Antibody Fv design against a sporulation related domain-containing protein

Target, a sporulation related domain-containing protein from Micromonosporaceae (possibly a single domain of it): MPAAEGSWHPRTVNDESGTPPPGYREPALAWAVEYTDERDPGSRFQAGAFTTEAQAQKLLDQLVASGRHEDLWINMIPVHETVEDWEWDR

Starting Fv: VH: EVQLQESGPGLVKPGGSLSLSCAASGFTFRYYGMSWVRQTPERGLEWVAYISPDGTTRYAPSTVKGRFTVSRDNAKNTLYLQMNSLTSEDTAVYYCAAHGYSRPQPLEYWGQGTLVTVSS VL: DIQMTQSPASLSASVGDRVTITCRASENIGKQVAWYQQKPGKSPKLLVYNAKRLQEGVPSRFSGSGSGTDFSLTISSLQPEDFATYYCQHISIYSITFGSGTKLEIK

Computed backbone of the complex, before any changes:
């Protein structure tokens, strides 16, 4: 697998992919609020993860207002039930 | 190669309706938040609507009156914008745009744009 | 609503010049700013996100800076292909607003 820049990143796939195998389940989506330590630009830390983008955005806005972290973003993380489903989405 | 291609008719009368579509290829569409952004020389870039990978929608305040509806069909890799009760102020180039995969807020990929003209 | 005030509206410069374009947010938005380049007849292209991070493939002569309310995009040595219109944007799914743009023209 290629190295991920601070978060998991699936490979880009052709939208012409075939039919998924029997039993495949689309992943649940998680929304993580992430940041770097300014003293270590290669670092990646998670402030929290949520089941909705709206809640992740709410936390990000609160952290922006507090000034606690400067490099903040939201990372969408697919959460697969099985390795087989993960393999299909690669 | 990522591609976003807008389609739809170019001309409609005031009070009319228009449906725009955007075909996506070269990436896993269902993982990307999508937006519509419009542009005029006078007003520049103006965000119109957002739809998350799971279908949660948000609209710019200028569209708050319920005239526009954004939707997506993940099986068809297609983003839609339904525009109703159009006025001349809705004349613009409309862009389809995809947010970054790991950063769903910035607009990483853009279509070519489609001109919508609302005129008598 | 967050307002993004971009200046100047237009700028004339020569190849090789250093230019700086500014954007001011109506309230503290941390580093939640993106910058876009748009050439005539083309769609916008993302240059910078989170105030200072360069998008993949963007030349290193581009840099972003700022935090809070004041942000800038700097081009250290203009190239012929850099003459375009530049937009800043507040990055938020709840309050997406663009600056009015800065047209960068050949002197």
């Amino acid at each position: 697998m290629p190295a991920a820049e601070g978060s998991w990143h699936p490979r880009t796939v052709n939208d012409e992919s075939g039919t998924p195998p029997p039993g495949y389940r689309e992943p649940a989506l998680a929304w993580a609020v992430e940041y770097t330590d300014e003293r270590d630009p290669g670092s990646r830390f998670q402030a929290g993860a949520f089941t909705t983008e709206a809640q992740a955005q709410k936390l990000l806005d609160q952290l922006v207002a507090s000034g606690r972290h400067e490099d903040l973003w939201i990372n969408m993380i697919p959460v697969h039930e099985t390795v087989e489903d993960w393999e299909w989405d690669r | 190669e990522v591609q976003l291609q807008e389609s739809g008719p170019g001309l409609v009368k005031p009070g009319g309706s228009l449906s725009l579509s955007c075909a996506a290829s070269g990436f896993t569409f269902r993982y990307y938040g999508m937006s519509w952004v419009r542009q005029t020389p006078e007003r520049g870039l103006e965000w119109v609507a957002y739809i998350s990978p799971d279908g949660t929608t948000r609209y710019a305040p200028s569209t708050v009156k319920g005239r526009f509806t954004v939707s997506r069909d993940n099986a068809k890799n297609t983003l839609y914008l339904q525009m109703n009760s159009l006025t001349s102020e809705d004349t613009a180039v409309y862009y389809c745009a995809a947010h970054g995969y790991s950063r769903p807020q910035p607009l990483e990929y853009w279509g070519q744009g489609t001109l919508v003209t609302v005129s008598s | 609503d967050i307002q993004m005030t971009q200046s100047p509206a237009s700028l004339s410069a020569s190849v090789g010049d250093r230019v700086t374009i500014t954007c001011r947010a109506s309230e503290n938005i941390g580093k939640q700013v993106a910058w876009y380049q748009q050439k005539p007849g083309k769609s916008p292209k993302l240059l910078v996100y989170n105030a200072k991070r360069l998008q993949e493939g963007v030349p290193s002569r581009f840099s972003g800076s700022g935090s809070g309310t004041d942000f800038s995009l700097t081009i250290s040595s203009l190239q012929p292909e850099d003459f375009a219109t530049y937009y800043c944007q507040h990055i938020s799914i709840y309050s997406i607003t663009f600056g009015s743009g800065t047209k960068l023209e050949i002197k």

The target site spans a helix running through E53, Q57 and V64, strand residues L29, W31 and E70 to P78, loop residues from W8 to P27, and the helical pair W88 and D89. Numbering is sequential along each chain, not by an antibody scheme. All structures and binding outcomes here are computed predictions, and none has been measured. The starting Fv, which has no reliably modelled position on the target, is the first working design.

1. Heavy-chain S52R replaces a small CDR-H2 serine, whose contacts are unknown, with a long cation. With this mutation, the complex is predicted to form less readily. The Fv still has no definite placement, so contacts cannot explain the loss, and S52 stays.

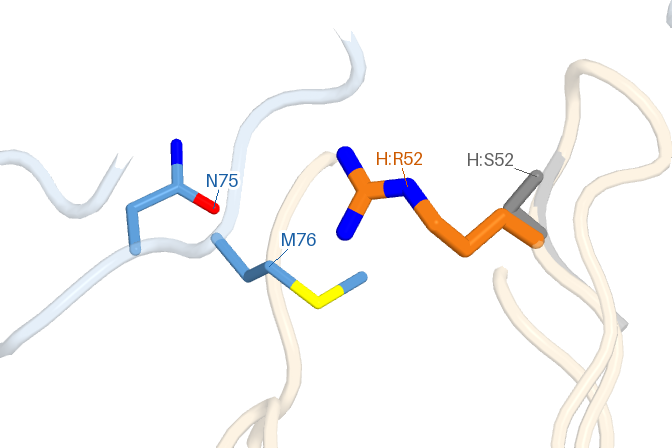
Heavy-chain S52R near target N75 and M76, with the old binder overlaid on the new pose, the old side chain gray, the new one orange and target residues blue. Throughout, dashed lines are the polar contacts of just the one model drawn; the discussion ignores those that don't recur across predictions.

2. Heavy-chain S52Y tries an aromatic ring at the same serine. In a word, the prediction is worse. Placement remains uncertain and the mutation is dropped. Arginine and tyrosine share little except bulk, so size may be the problem.

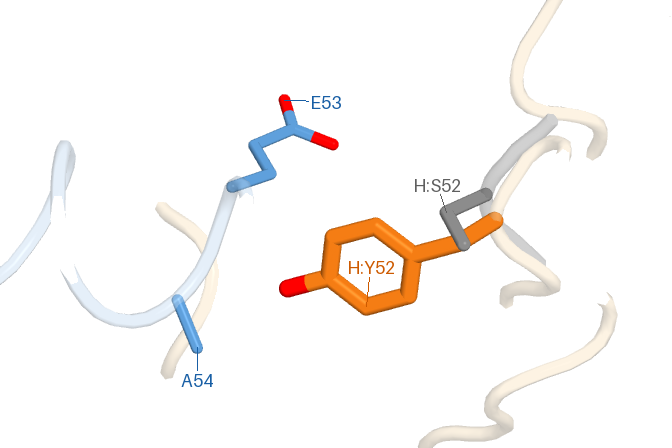
Heavy-chain S52Y with target E53 and A54.

3. Heavy-chain R30Y+S52H+Y101V+R103F alters all three heavy-chain CDRs, at residues with no established contacts. Predicted binding goes down. The candidate removes two positive charges and again enlarges position 52, but with no dependable pose the cause cannot be assigned. The starting Fv remains the working design.

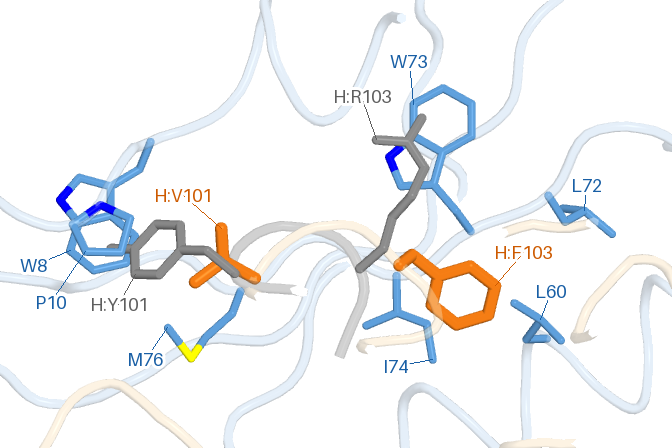
Heavy-chain Y101V and R103F with target W8, P10, L60, W73 and M76.

4. Heavy-chain T28R lengthens a CDR-H1 threonine that has no known partner. The modelled result for binding is a gain over the working design. The Fv now takes a definite position, with the arginine hydrogen bonding to the backbone of target W88. Its reach and charge probably suit this acidic region, next to target D89. T28R is carried forward.

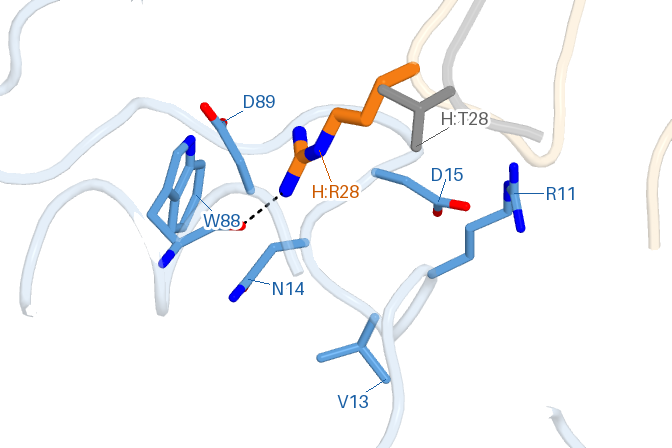
Heavy-chain T28R with target R11, V13, D15, W88 and D89.

5. The candidate is heavy-chain R28T+Y32F+S102N. Heavy-chain R28 bonds to the target W88 backbone, heavy-chain Y32 has no consistent partner, and heavy-chain S102 grazes target I74, N75 and M76. Against the working design, it likely loses on binding by a wide margin. The defined pose disappears and the set is discarded. Undoing the arginine is the natural suspect, given candidate 4, though the other mutations may contribute.

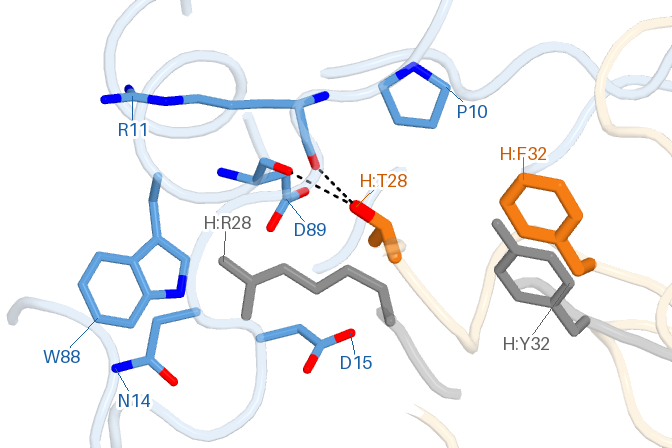
Heavy-chain R28T and Y32F with target P10, R11, W88 and D89.

6. Heavy-chain F27E+R30W is combined with light-chain G30N+S92Q. Heavy-chain F27 has no regular contact, while heavy-chain R30 forms a salt bridge with target E26. Light-chain G30 and S92 brush target V64 and Q57, respectively. Per the model, binding moves sharply downward. The Fv loses its placement, and nothing is kept. Tryptophan cannot replace the salt bridge and glutamate adds negative charge near an acidic patch, either of which could matter.

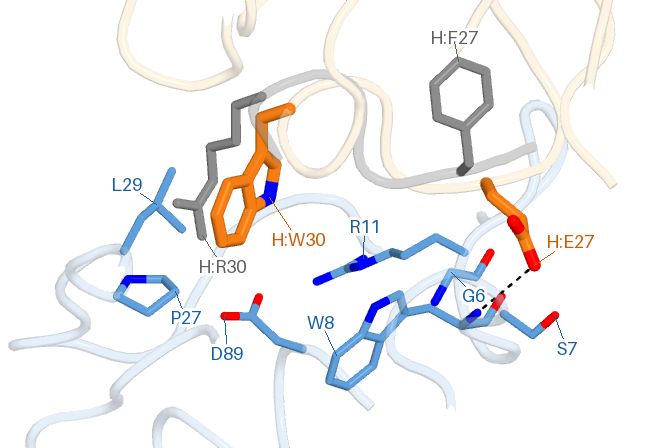
Heavy-chain R30W and F27E with target W8, R11, P27, L29 and D89.

7. The mutations are heavy-chain Y31P+R58V+S102D+P104E. Heavy-chain Y31 lies against target P27, L29, M76, P78 and D89, and hydrogen bonds to D89. Heavy-chain R58 skims target A54, heavy-chain S102 skims target I74 to M76, and heavy-chain P104 rests on target I74. The complex is expected to form far less readily. No dependable pose survives, and the set is dropped. Losing the well-connected tyrosine is a plausible cause, as is adding acids beside a largely hydrophobic stretch of strand.

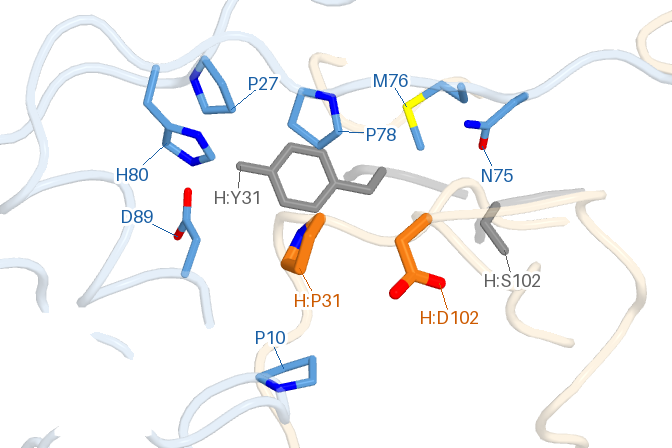
Heavy-chain Y31P and S102D with target P27, N75, M76, P78 and D89.

8. Heavy-chain S102N+P104T changes that same CDR-H3 serine and proline, both beside target I74. The one-word prediction is better. The threonine pairs backbone to backbone with target I74 and leans on target M76, while the asparagine makes only glancing contacts. Heavy-chain Q105 gains a hydrogen bond to target Q57, and light-chain Q32 switches from that residue to the target L72 backbone. Proline lacks a backbone NH, so replacing it may let the loop pair with the strand, although neither mutation is tested alone. Both join the working design.

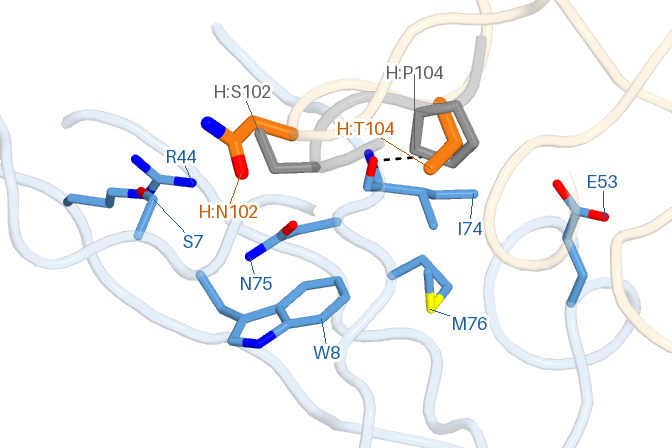
Heavy-chain P104T and S102N with target W8, E53, I74, N75 and M76.

9. Heavy-chain Y32F+T56S comes with light-chain Y94S. Heavy-chain Y32 now rests on target P10, and heavy-chain T56 has no lasting contact. Light-chain Y94 lies against target Q57 and bonds to the target A54 backbone. Binding goes up in the prediction. The phenylalanine contacts target R11 as well as P10, heavy-chain S56 remains free, and light-chain S94 only grazes target Q57 and D61. These contacts do not clearly explain the gain, and all three mutations are kept. Y32F and S102N, both part of candidate 5, are thus acceptable in a design with heavy-chain R28.

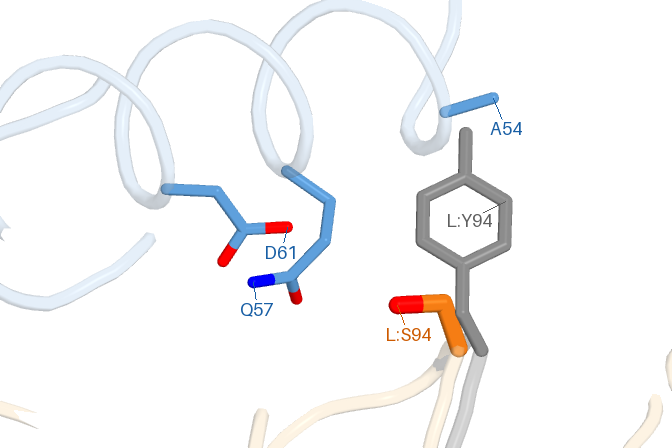
Light-chain Y94S with target A54, Q57 and D61.

10. Heavy-chain Q105G removes the CDR-H3 side chain that hydrogen bonds to target Q57. The computed result is a loss of binding relative to the working design. Glycine holds no contact. The backbone bond from heavy-chain T104 to target I74 also goes, as does the salt bridge from heavy-chain R103 to target D71, although light-chain K31 gains one with target E70. The glutamine probably steadies the loop against the strand, and it stays.

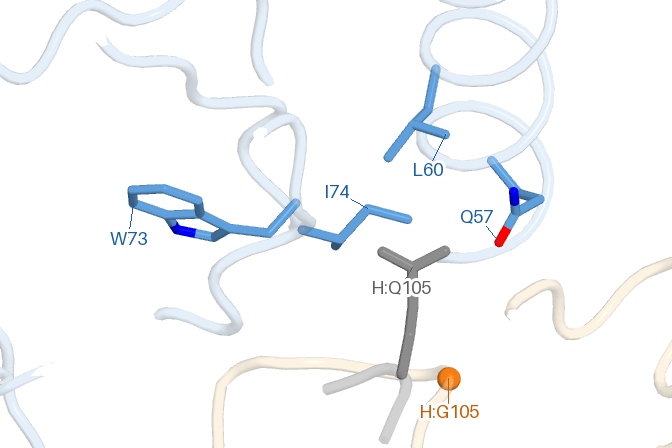
Heavy-chain Q105G with target Q57, L60, W73 and I74.

11. Heavy-chain Y101F is paired with light-chain I29N+G30S+Q32E. Heavy-chain Y101 sits against target W8, P10, M76 and P78 and bonds to the M76 backbone. Light-chain I29 and G30 lightly touch target V64, with G30 also near target E70. Light-chain Q32 contacts target L60 and bonds to the target L72 backbone. This candidate likely loses heavily on binding. The pose shifts, the phenylalanine keeps much of the packing but no hydrogen bond, and light-chain N29 and E32 make no lasting contact. Glutamate lacks glutamine's side-chain donor and may be repelled by target E70 and D71, but no mutation is isolated. None is kept.

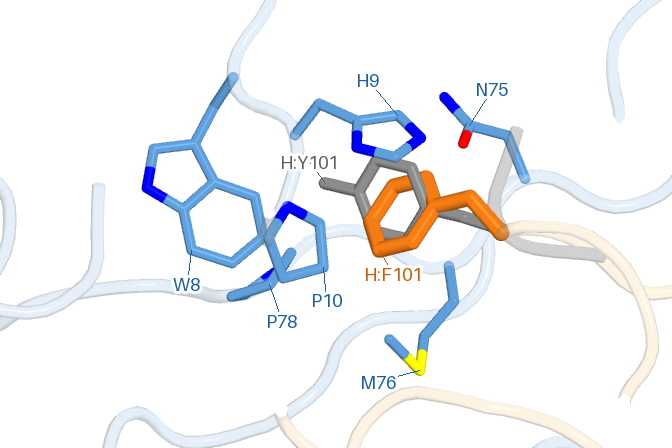
Heavy-chain Y101F with target W8, H9, P10, M76 and P78.

12. Heavy-chain S52K puts a lysine where serine just reaches target E53. Modelled binding moves steeply downward. Despite the nearby acid, the Fv no longer settles into a definite pose. Every larger residue tried here accompanies a predicted loss, which suggests limited room or a role for serine in shaping CDR-H2. S52 stays.

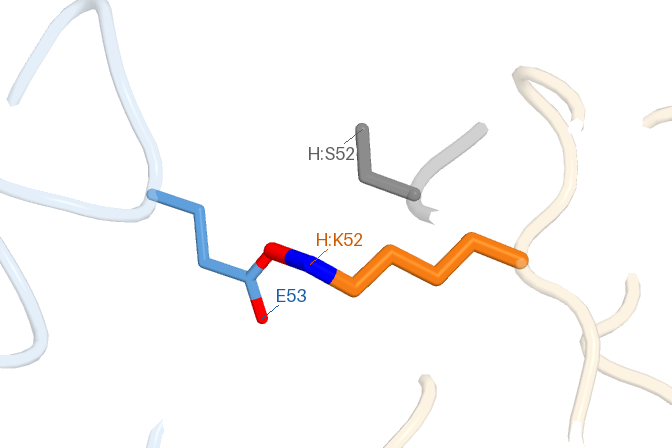
Heavy-chain S52K with target E53.

13. Heavy-chain Y101H shrinks the ring that lies among target W8, P10, M76 and P78 and bonds to the M76 backbone. The complex is predicted to form less readily. Histidine contacts only target H9, while heavy-chain T104 loses its hold on target I74 and M76 and heavy-chain R103 loses its bridge to target D71. A smaller, more polar ring probably fills this hydrophobic patch poorly. Tyrosine is retained.

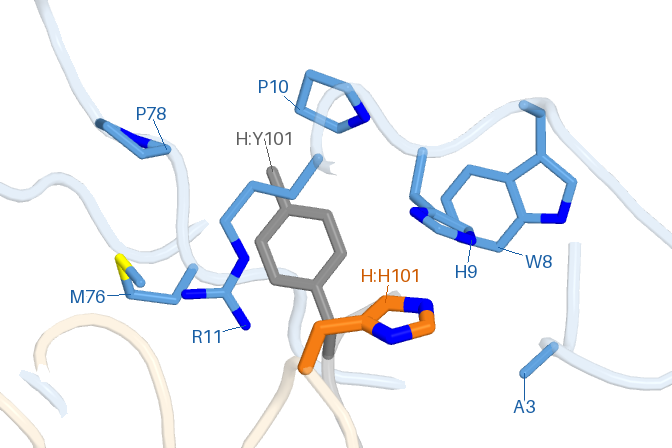
Heavy-chain Y101H with target W8, H9, P10, M76 and P78.

14. Heavy-chain G100D+P106L is combined with light-chain R53H+I91L. Of the old residues, only light-chain R53 engages the target, through a salt bridge to D71. Summed up in a word, predicted binding is better. The histidine hydrogen bonds to target D71, and the other new residues make no regular contact. Heavy-chain Y101 trades packing on target M76 and P78 for a backbone-to-backbone bond with M76, and heavy-chain T104 adds a hydrogen bond to target E53. An indirect reshaping of CDR-H3 may be responsible, but the credit cannot be divided. All four are carried forward.

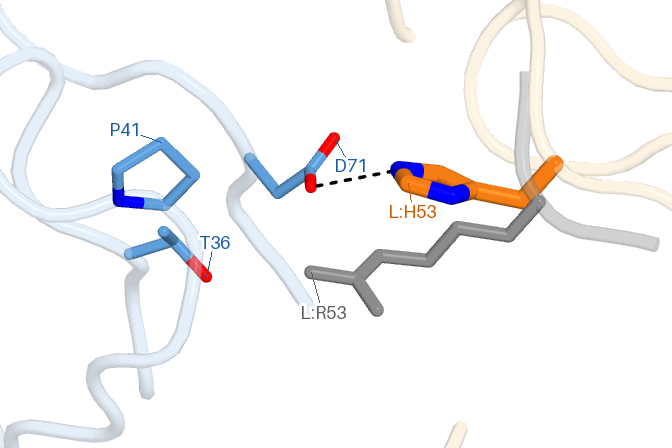
Light-chain R53H with target T36, P41 and D71.

15. Heavy-chain P53Y replaces a CDR-H2 proline nestled against target L29 and W31. Predicted binding falls. Tyrosine touches the same residues, but heavy-chain E108 and Y109 lose their contacts with target R11. The larger ring may nudge the Fv out of position without adding a partner. Proline stays.

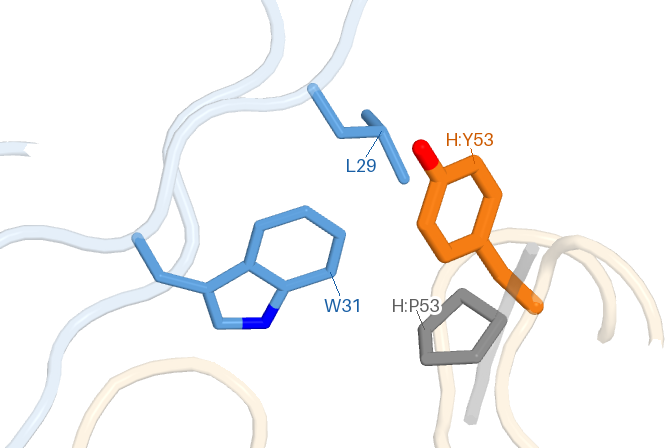
Heavy-chain P53Y with target L29 and W31.

16. Heavy-chain F27P replaces a CDR-H1 phenylalanine that only brushes target P10 and R11. The predicted result is a gain in binding over the working design. Proline rests on target P10, and heavy-chain G26 and R28 form backbone-to-backbone bonds with target V13 and R11, respectively. Some contacts go, including the salt bridge from heavy-chain E108 to target R11. Proline probably holds CDR-H1 in a shape that pairs with the target loop. The mutation is kept.

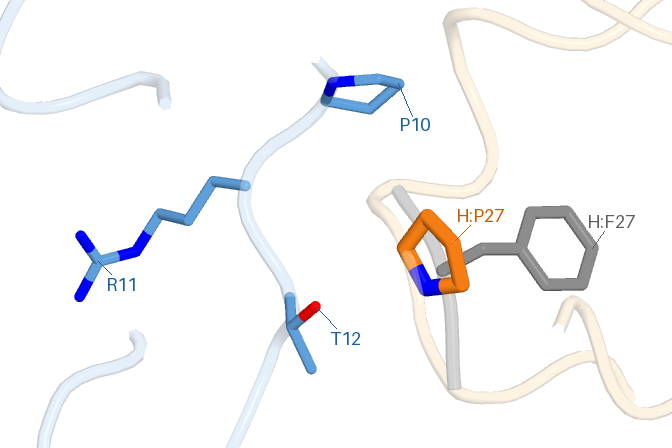
Heavy-chain F27P with target P10, R11 and T12.

Candidate 16 is the best design overall, with a confidently modelled interface and far better predicted binding than the start. It carries heavy-chain F27P+T28R+Y32F+T56S+G100D+S102N+P104T+P106L and light-chain R53H+I91L+Y94S.

Final Fv: VH: EVQLQESGPGLVKPGGSLSLSCAASGPRFRYFGMSWVRQTPERGLEWVAYISPDGSTRYAPSTVKGRFTVSRDNAKNTLYLQMNSLTSEDTAVYYCAAHDYNRTQLLEYWGQGTLVTVSS VL: DIQMTQSPASLSASVGDRVTITCRASENIGKQVAWYQQKPGKSPKLLVYNAKHLQEGVPSRFSGSGSGTDFSLTISSLQPEDFATYYCQHLSISSITFGSGTKLEIK

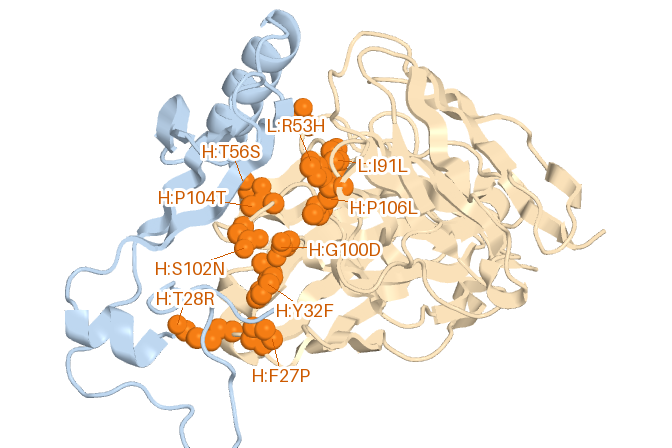
The final complex, with the target pale blue, the binder pale orange and side chains that differ from the start as orange spheres.

The predictions favor a binder that pairs its backbone with the target in two places: CDR-H1 along target R11 to V13, and CDR-H3 along target I74 to M76. In the heavy-chain CDR-H1, they favor proline at 27 and arginine at 28, which bridges to target E26 and D89. Heavy-chain R30 also meets target E26, and the ring of heavy-chain Y31 covers target P27, L29 and M76. In the heavy-chain CDR-H3, the preferred residues are tyrosine at 101 against target W8 to P10, threonine at 104 between target E53 and I74, and glutamine at 105 for target Q57.

The light-chain contribution is largely polar. Light-chain K31 and K52 pair with target E70, light-chain H53 bonds to target D71, and light-chain Q32 and N50 bond to the target L72 backbone.

The predictions disfavor larger side chains at heavy-chain 52, tyrosine at heavy-chain 53, histidine at heavy-chain 101 and glycine at heavy-chain 105. On the weaker evidence of combined mutations, they also argue against removing heavy-chain R30 or Y31, and against acids at heavy-chain 27, 102 and 104 or light-chain 32.